# Nanobody changes against molybdopterin synthase sulfur carrier subunit

The target is the molybdopterin synthase sulfur carrier subunit from Nitrososphaerota.

Target sequence: MNQIKFFGNICNHNDKNNFSVDLANLSINQMLEILNTEYNVEQSILDKNNILIAINNVEISVLNNHDTIINSGDEISIISISHGG

Starting nanobody, numbered sequentially: QVQLQESGGGLVQPGGSLRLSCAASGSTSSFYVMGWYRQVPGKERELVATITLRDSTYFADSARGRFTISRGNAKNTVYLQMNNLKPEDTAVYYCWSKEDLYTSDDTWGQGTQVTVSS

Predicted complex (target, then binder):
């Protein structure tokens, strides 16, 4: 099982700032798809230019970016950024 | 009791191609993700490729550009097209599926041998 945590303006849009979900062996790209399709998080909120993503407090840019594989027990932080683009 | 049945493995020369198939049966659930792992004897299983219900794909670096993954029209079948095979691709290939998001119980096939002979 994995814990997803939203930070910033994201929690204002969805009433939820935490999810428990099994994402083990999925990529970050596949996680974002699942958040959109199964948890109704708007695609515009999940746009790669609007958020930072960390696994266990390590930003995915230090890992394999959106091809990073999620492991069982990983905590994923999704952080809204306030600048454009 | 979901069951996964692989087919399409075999012996091939380097540079050759194989297409693996996997059919899922015995479930009323959606298969959110299906894919393929492989295992070389004495090593851990490694992820090769996955595909979601919305056709979002992932490929390991060793497979990227050489392999493609697709789902059948009924979404309970997955295919792995393997091109330009190398001796390093020799392994038992396992079909894998994640049928729900609320448990950690993934389903595995029995495996199919792929051998790339130099």
């Amino acid at each position: 099982m994995n814990q997803i945590k939203f930070f910033g303006n994201i929690c204002n849009h969805n009433d939820k700032n935490n999810f428990s979900v099994d994402l083990a062996n999925l990529s970050i790209n596949q996680m974002l798809e699942i958040l959109n399709t199964e948890y109704n998080v708007e695609q515009s909120i999940l746009d790669k230019n609007n958020i930072l993503i960390a696994i266990n407090n390590v930003e995915i840019s230090v890992l394999n970016n959106h091809d990073t594989i999620i492991n069982s027990g990983d905590e994923i932080s999704i952080i809204s950024i306030s600048h454009g683009g | 009791q979901v069951q996964l049945q692989e087919s399409g493995g075999g012996l091939v020369q380097p540079g050759g191609s194989l297409r693996l198939s996997c059919a899922a049966s015995g479930s009323t659930s959606s298969f959110y993700v299906m894919g393929w792992y492989r295992q070389v004897p004495g090593k851990e299983r490694e992820l090769v490729a996955t595909i979601t219900l919305r056709d979002s794909t992932y490929f390991a670096d060793s497979a990227r550009g050489r392999f493609t993954i697709s789902r059948g029209n009924a979404k309970n079948t997955v295919y792995l097209q393997m091109n330009n095979l190398k001796p390093e691709d020799t392994a038992v290939y396992y079909c894998w599926s994640k049928e729900d998001l609320y448990t950690s119980d993934d389903t595995w096939g029995q495996g199919t041998q792929v051998t790339v002979s130099s």

All structures and binding outcomes here are computed predictions, not measurements.

## Lys98Arg and Leu101Val

Q: How do two conservative CDR3 changes, Lys98Arg and Leu101Val, fare?

A: The candidate ranks worse than the starting design, which remains the template, the best design so far. Binder Lys98 forms a salt bridge with target Asp22, while binder Leu101 nestles against target Val21, Ile34 and Glu38. No reliable pose emerges, so poor fit of the bulkier arginine or shorter valine is only a guess.

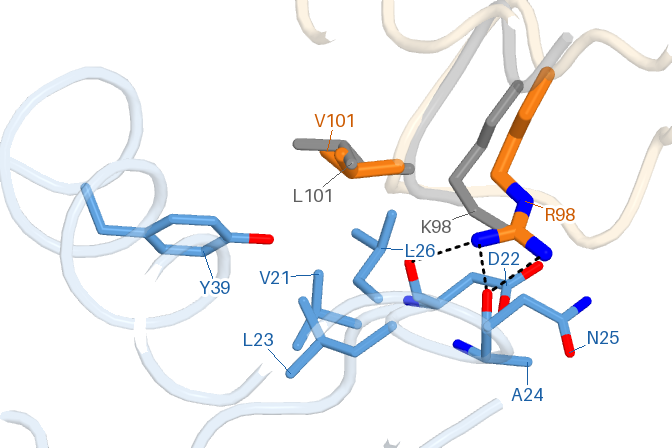
Lys98Arg and Leu101Val, old side chains gray and new orange, with target residues including Val21, Asp22 and Leu26 in blue. Throughout, dashed lines are the polar contacts of just the one model drawn; a bond that most other predictions lack is treated as absent in the text.

## Thr52Ser, Lys98Tyr and Thr103Arg

Q: What follows from combining Thr52Ser, Lys98Tyr and Thr103Arg?

A: Predicted affinity is far lower. In the template, Thr52 hydrogen-bonds to target Glu33, and Thr103 only grazes the target. Tyrosine cannot replace Lys98's positive charge, a plausible cause, but the candidate's placement is uncertain and no change is isolated.

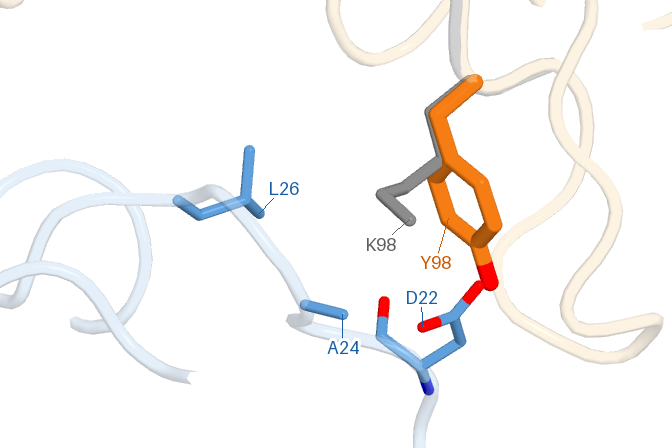
Lys98Tyr overlaid on the template's pose, with target Asp22, Ala24 and Leu26.

## Ser104Arg and Asp106Gln

Q: What happens when Ser104Arg and Asp106Gln make CDR3 more positive?

A: This pair is inferior by the score. Binder Ser104 hydrogen-bonds to the backbone of target Met1, and binder Asp106 sits near the similarly charged target Asp22. Removing that repulsion sounds helpful, but without a dependable pose, contacts cannot explain the result.

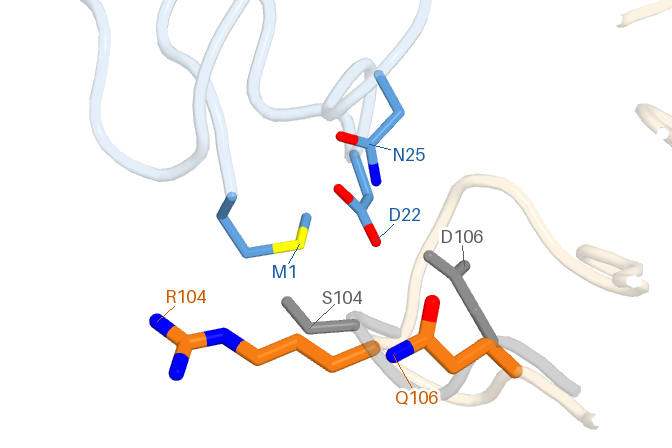
Ser104Arg and Asp106Gln with target Met1, Asp22 and Asn25.

## Ile51Val, Tyr58Lys and Tyr102Arg

Q: Where do Ile51Val, Tyr58Lys and Tyr102Arg leave the design?

A: It ranks far worse and cannot be placed with confidence. The template's Tyr58 lies against target Ser27, Asp67 and Ile69, whereas its Ile51 and Tyr102 make only glancing contact. Losing the broad ring at 58 is therefore a reasonable, unproven suspect.

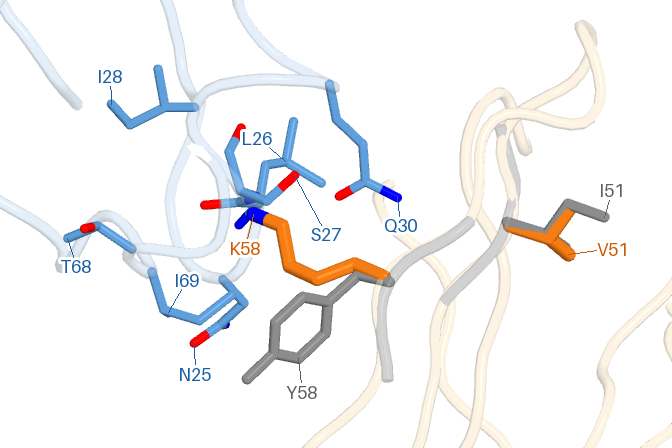
Tyr58Lys and Ile51Val overlaid on the template's pose, near target Ser27, Gln30 and Ile69.

## Tyr32Trp, Trp96Phe and Tyr102Phe

Q: Do the aromatic swaps Tyr32Trp, Trp96Phe and Tyr102Phe matter?

A: The ranking is about level, so the template stays. The new rings keep the old target partners: Glu38 for position 32, Asn25 for 96, and faintly Met1 and Tyr39 for 102. Binder Arg54 gains a salt bridge to target Glu38, perhaps offsetting losses such as binder Thr52's hydrogen bond to target Glu33.

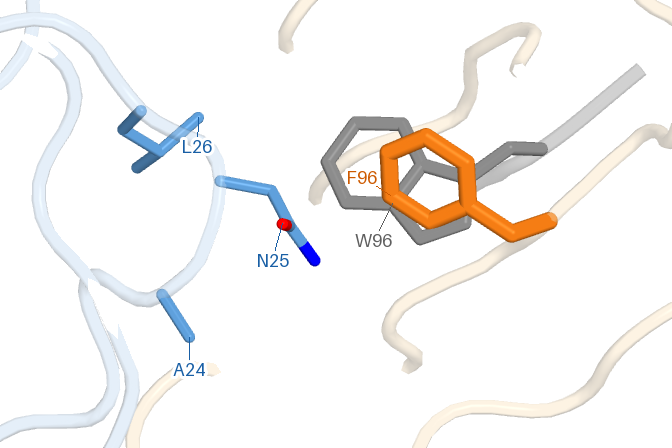
Trp96Phe beside target Ala24, Asn25 and Leu26.

## Thr52Ser and Ser104Pro

Q: What does pairing Thr52Ser with Ser104Pro do?

A: It is predicted to stabilize the complex greatly, and this candidate becomes the template. In CDR2, Ser52 keeps the hydrogen bond to target Glu33 while shedding threonine's packing against Gln30 and Glu33. Binder Pro104 trades a hydrogen bond to target Met1 for packing against it. Less crowding at 52 or a stiffer CDR3 could be responsible.

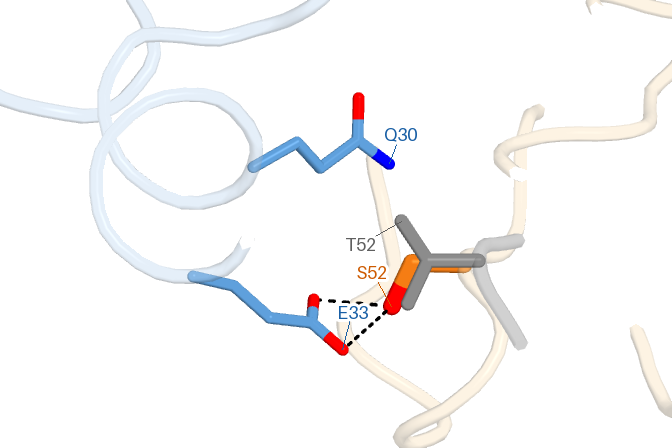
Thr52Ser beside target Gln30 and Glu33.

## Lys98Tyr

Q: What does Lys98Tyr do alone?

A: It is predicted to destabilize the complex severely, and no trustworthy pose remains. The lysine pairs with target Asp22, hydrogen-bonds to the backbone of target Ala24 and rests against target Leu26. A rigid, neutral ring probably cannot replace that flexible chain and charged tip.

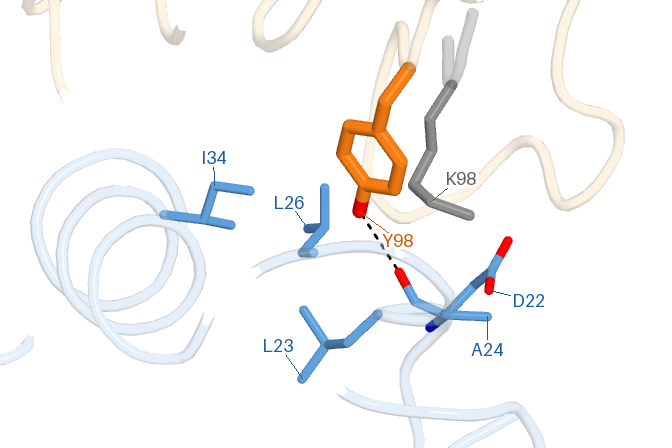
Lys98Tyr with target residues including Asp22, Ala24 and Leu26.

## Leu101Tyr, Thr103Phe and Asp106Arg

Q: How does CDR3 respond to Leu101Tyr, Thr103Phe and Asp106Arg?

A: The candidate is far inferior by the score. Binder Leu101 combines nonpolar packing with a backbone-to-backbone hydrogen bond to target Asp22, which binder Thr103 and Asp106 also lie near. Three larger side chains may crowd this region, though the new pose is too uncertain to tell.

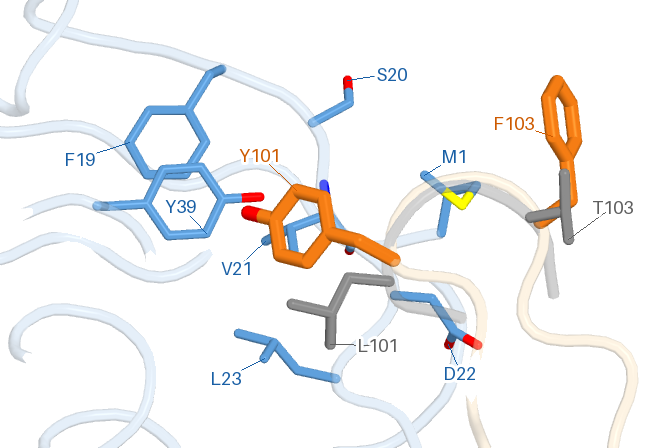
Leu101Tyr and Thr103Phe overlaid on the template's pose, near target Met1, Val21 and Asp22.

## Tyr32Arg, Ser56Thr and Asp100Leu

Q: What comes of changing all three loops with Tyr32Arg, Ser56Thr and Asp100Leu?

A: Predicted affinity is essentially unchanged, and the template stands. Arg32 adds a salt bridge to target Glu38, Thr56 adds contacts with target Asn29, Gln30 and Glu33, and Leu100 reaches target Ile34. However, binder Leu101 loses its hold on target Val21, Asp22 and Ile34, which may cancel those gains.

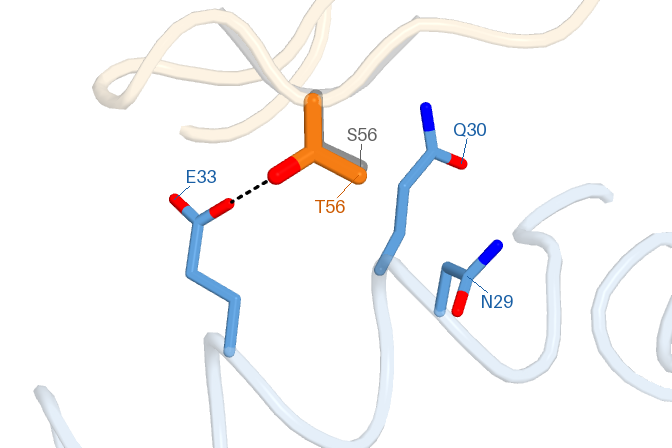
Ser56Thr with target Asn29, Gln30 and Glu33.

## Ser56Thr

Q: How does Ser56Thr fare by itself?

A: It ranks better and joins the template. Like serine, threonine bonds through its backbone to target Gln30, but it also packs against target Asn29 and Gln30 and hydrogen-bonds to target Glu33. Its extra methyl group probably fills space along this helix and orients the hydroxyl. Binder Tyr58 also regains contact with target Asp67.

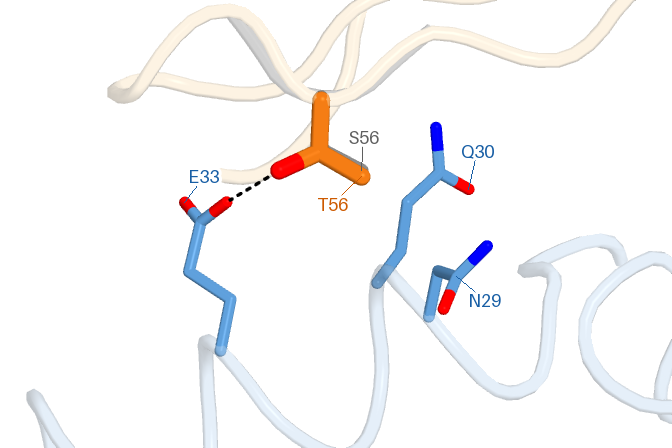
Ser56Thr beside target Asn29, Gln30 and Glu33.

## Asp100Arg, Thr103Arg and Pro104Ser

Q: What is the effect of Asp100Arg and Thr103Arg with the reversion Pro104Ser?

A: Predicted affinity is higher, and all three enter the template. Both arginines, like their predecessors, only brush target Asp22. Ser104 gives up proline's packing against target Met1, while binder Trp96 gains contact with target Leu26. These contacts explain little; added positive charge may suit the acidic surface nearby.

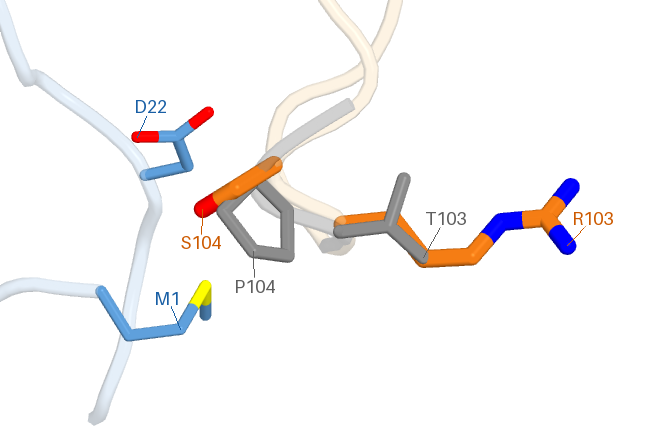
Pro104Ser and Thr103Arg with target Met1 and Asp22.

## Thr56Ser and Tyr102Arg

Q: What if Thr56Ser accompanies another arginine, Tyr102Arg?

A: This candidate ranks far worse. Ser56 only skims target Asn29, Gln30 and Glu33, losing threonine's packing and hydrogen bonds. Binder position 102 exchanges a faint contact with target Met1 for one with Asp22. Either change could contribute.

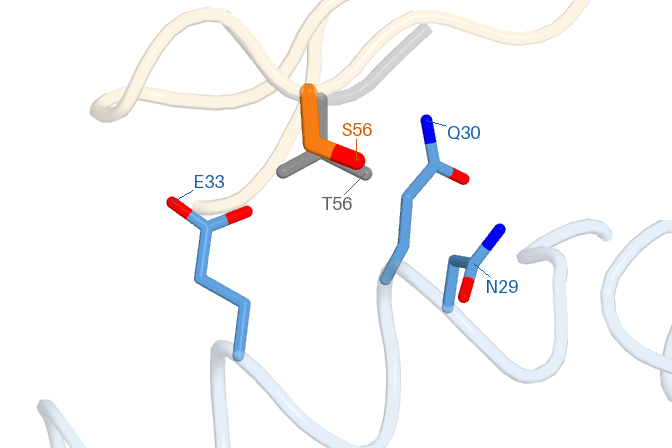
Thr56Ser with target Asn29, Gln30 and Glu33.

## Thr56Ser

Q: And what of Thr56Ser alone?

A: It is inferior by the score. Serine retains only the backbone hydrogen bond to target Gln30, supporting a role for threonine's methyl group. The drop is smaller than the previous one, suggesting that Tyr102Arg adds a cost there.

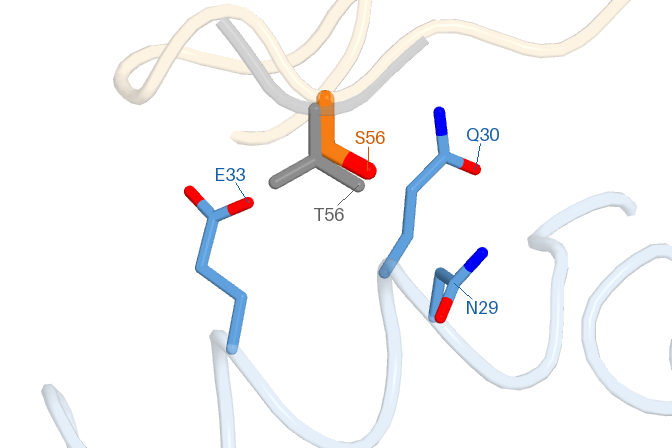
Thr56Ser beside target Asn29, Gln30 and Glu33.

## Leu53Ile, Ser104Asn and Asp106Leu

Q: How do Leu53Ile, Ser104Asn and Asp106Leu compare with the template?

A: Together they are predicted to destabilize the complex markedly. Binder positions 53 and 104 remain marginal contacts, and Leu106 removes the like charge near target Asp22 but scarcely reaches target Asn25. The cost may be indirect: binder Trp96 and Lys98 lose packing against target Leu26 and Asp22, respectively.

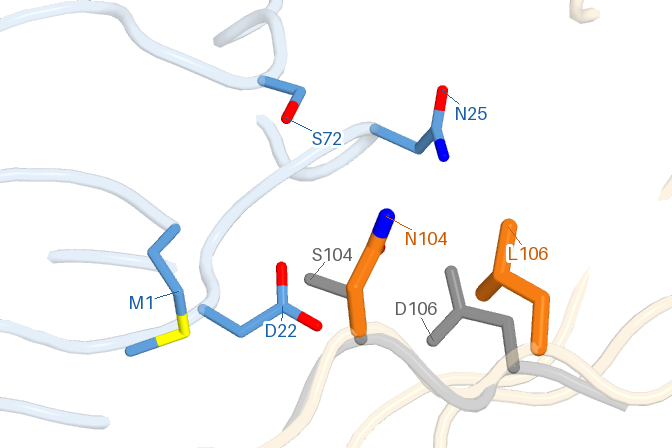
Ser104Asn and Asp106Leu with target Met1, Asp22, Asn25 and Ser72.

## Arg54Gly, Arg100Ser and Tyr102Pro

Q: What results from Arg54Gly, Arg100Ser and Tyr102Pro?

A: Predicted affinity is much lower. Gly54 keeps a backbone hydrogen bond to target Glu33 but loses arginine's packing against Glu33 and Thr37. In CDR3, positions 100 and 102 lose their light contacts, and both Lys98's packing and Leu101's backbone bond with target Asp22 disappear. Lost positive charge and altered loop shape are both plausible causes.

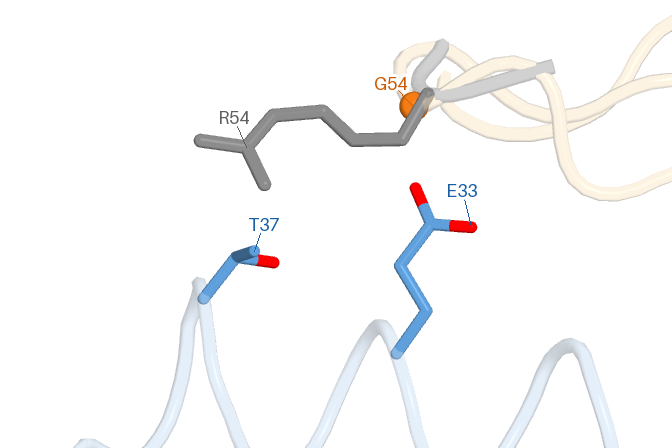
Arg54Gly beside target Glu33 and Thr37.

## Val33Phe, Tyr58Leu and Arg100His

Q: Where does a candidate with Val33Phe, Tyr58Leu and Arg100His rank?

A: It ranks far worse. Phe33 adds target Ile34 to valine's partners, Leu26 and Gln30, while His100 stays peripheral. Leu58 meets target Gln30 instead of Ser27, Asp67 and Ile69. Binder Ser52 and Arg54 lose their hydrogen bonds to target Glu33, and binder Asp61 approaches the like-charged target Asp67, suggesting an unfavorable shift of the nanobody.

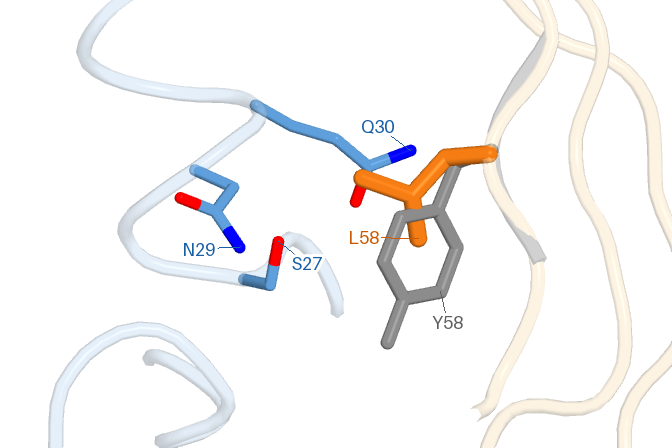
Tyr58Leu with the template overlaid on the new pose, near target Ser27, Asn29 and Gln30.

## The resulting design

The best design carries Thr52Ser, Ser56Thr, Asp100Arg and Thr103Arg. It ranks far better than the start, and its interface is predicted with confidence.

Final sequence: QVQLQESGGGLVQPGGSLRLSCAASGSTSSFYVMGWYRQVPGKERELVATISLRDTTYFADSARGRFTISRGNAKNTVYLQMNNLKPEDTAVYYCWSKERLYRSDDTWGQGTQVTVSS

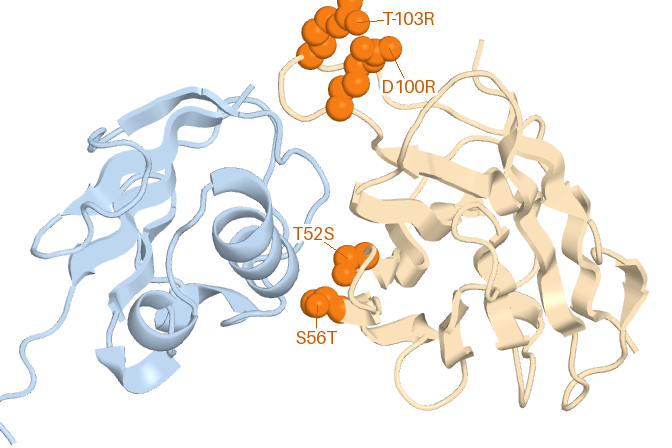
The whole final complex, target pale blue and binder pale orange, with side chains that differ from the start as orange spheres.

## What this target wants from a binder

Along the target helix bearing Gln30 and Glu33, the predictions favor small hydroxyl side chains on the binder: serine at 52 and, on firmer evidence, threonine at 56, with Arg54 packing alongside. Around target Asp22, they favor lysine at 98 for its salt bridge and leucine at 101 for its packing and backbone bond.

The favored binder also keeps Tyr58 against target Ser27, Asp67 and Ile69, and aromatic rings at 32 and 96, where swaps appear tolerated. Its framework residues Tyr37, Leu47 and Arg64 meet target Asn25, Ile69 and Asp67, respectively.

Arginines at binder positions 100 and 103 appear welcome, but positive charge is no general remedy. The predictions argue directly against tyrosine at 98 and serine at 56. Candidates replacing binder Arg54, Tyr58, Leu101 or Asp106, or removing the aromatic ring at 102, also rank worse, although each of those changes is seen only alongside others.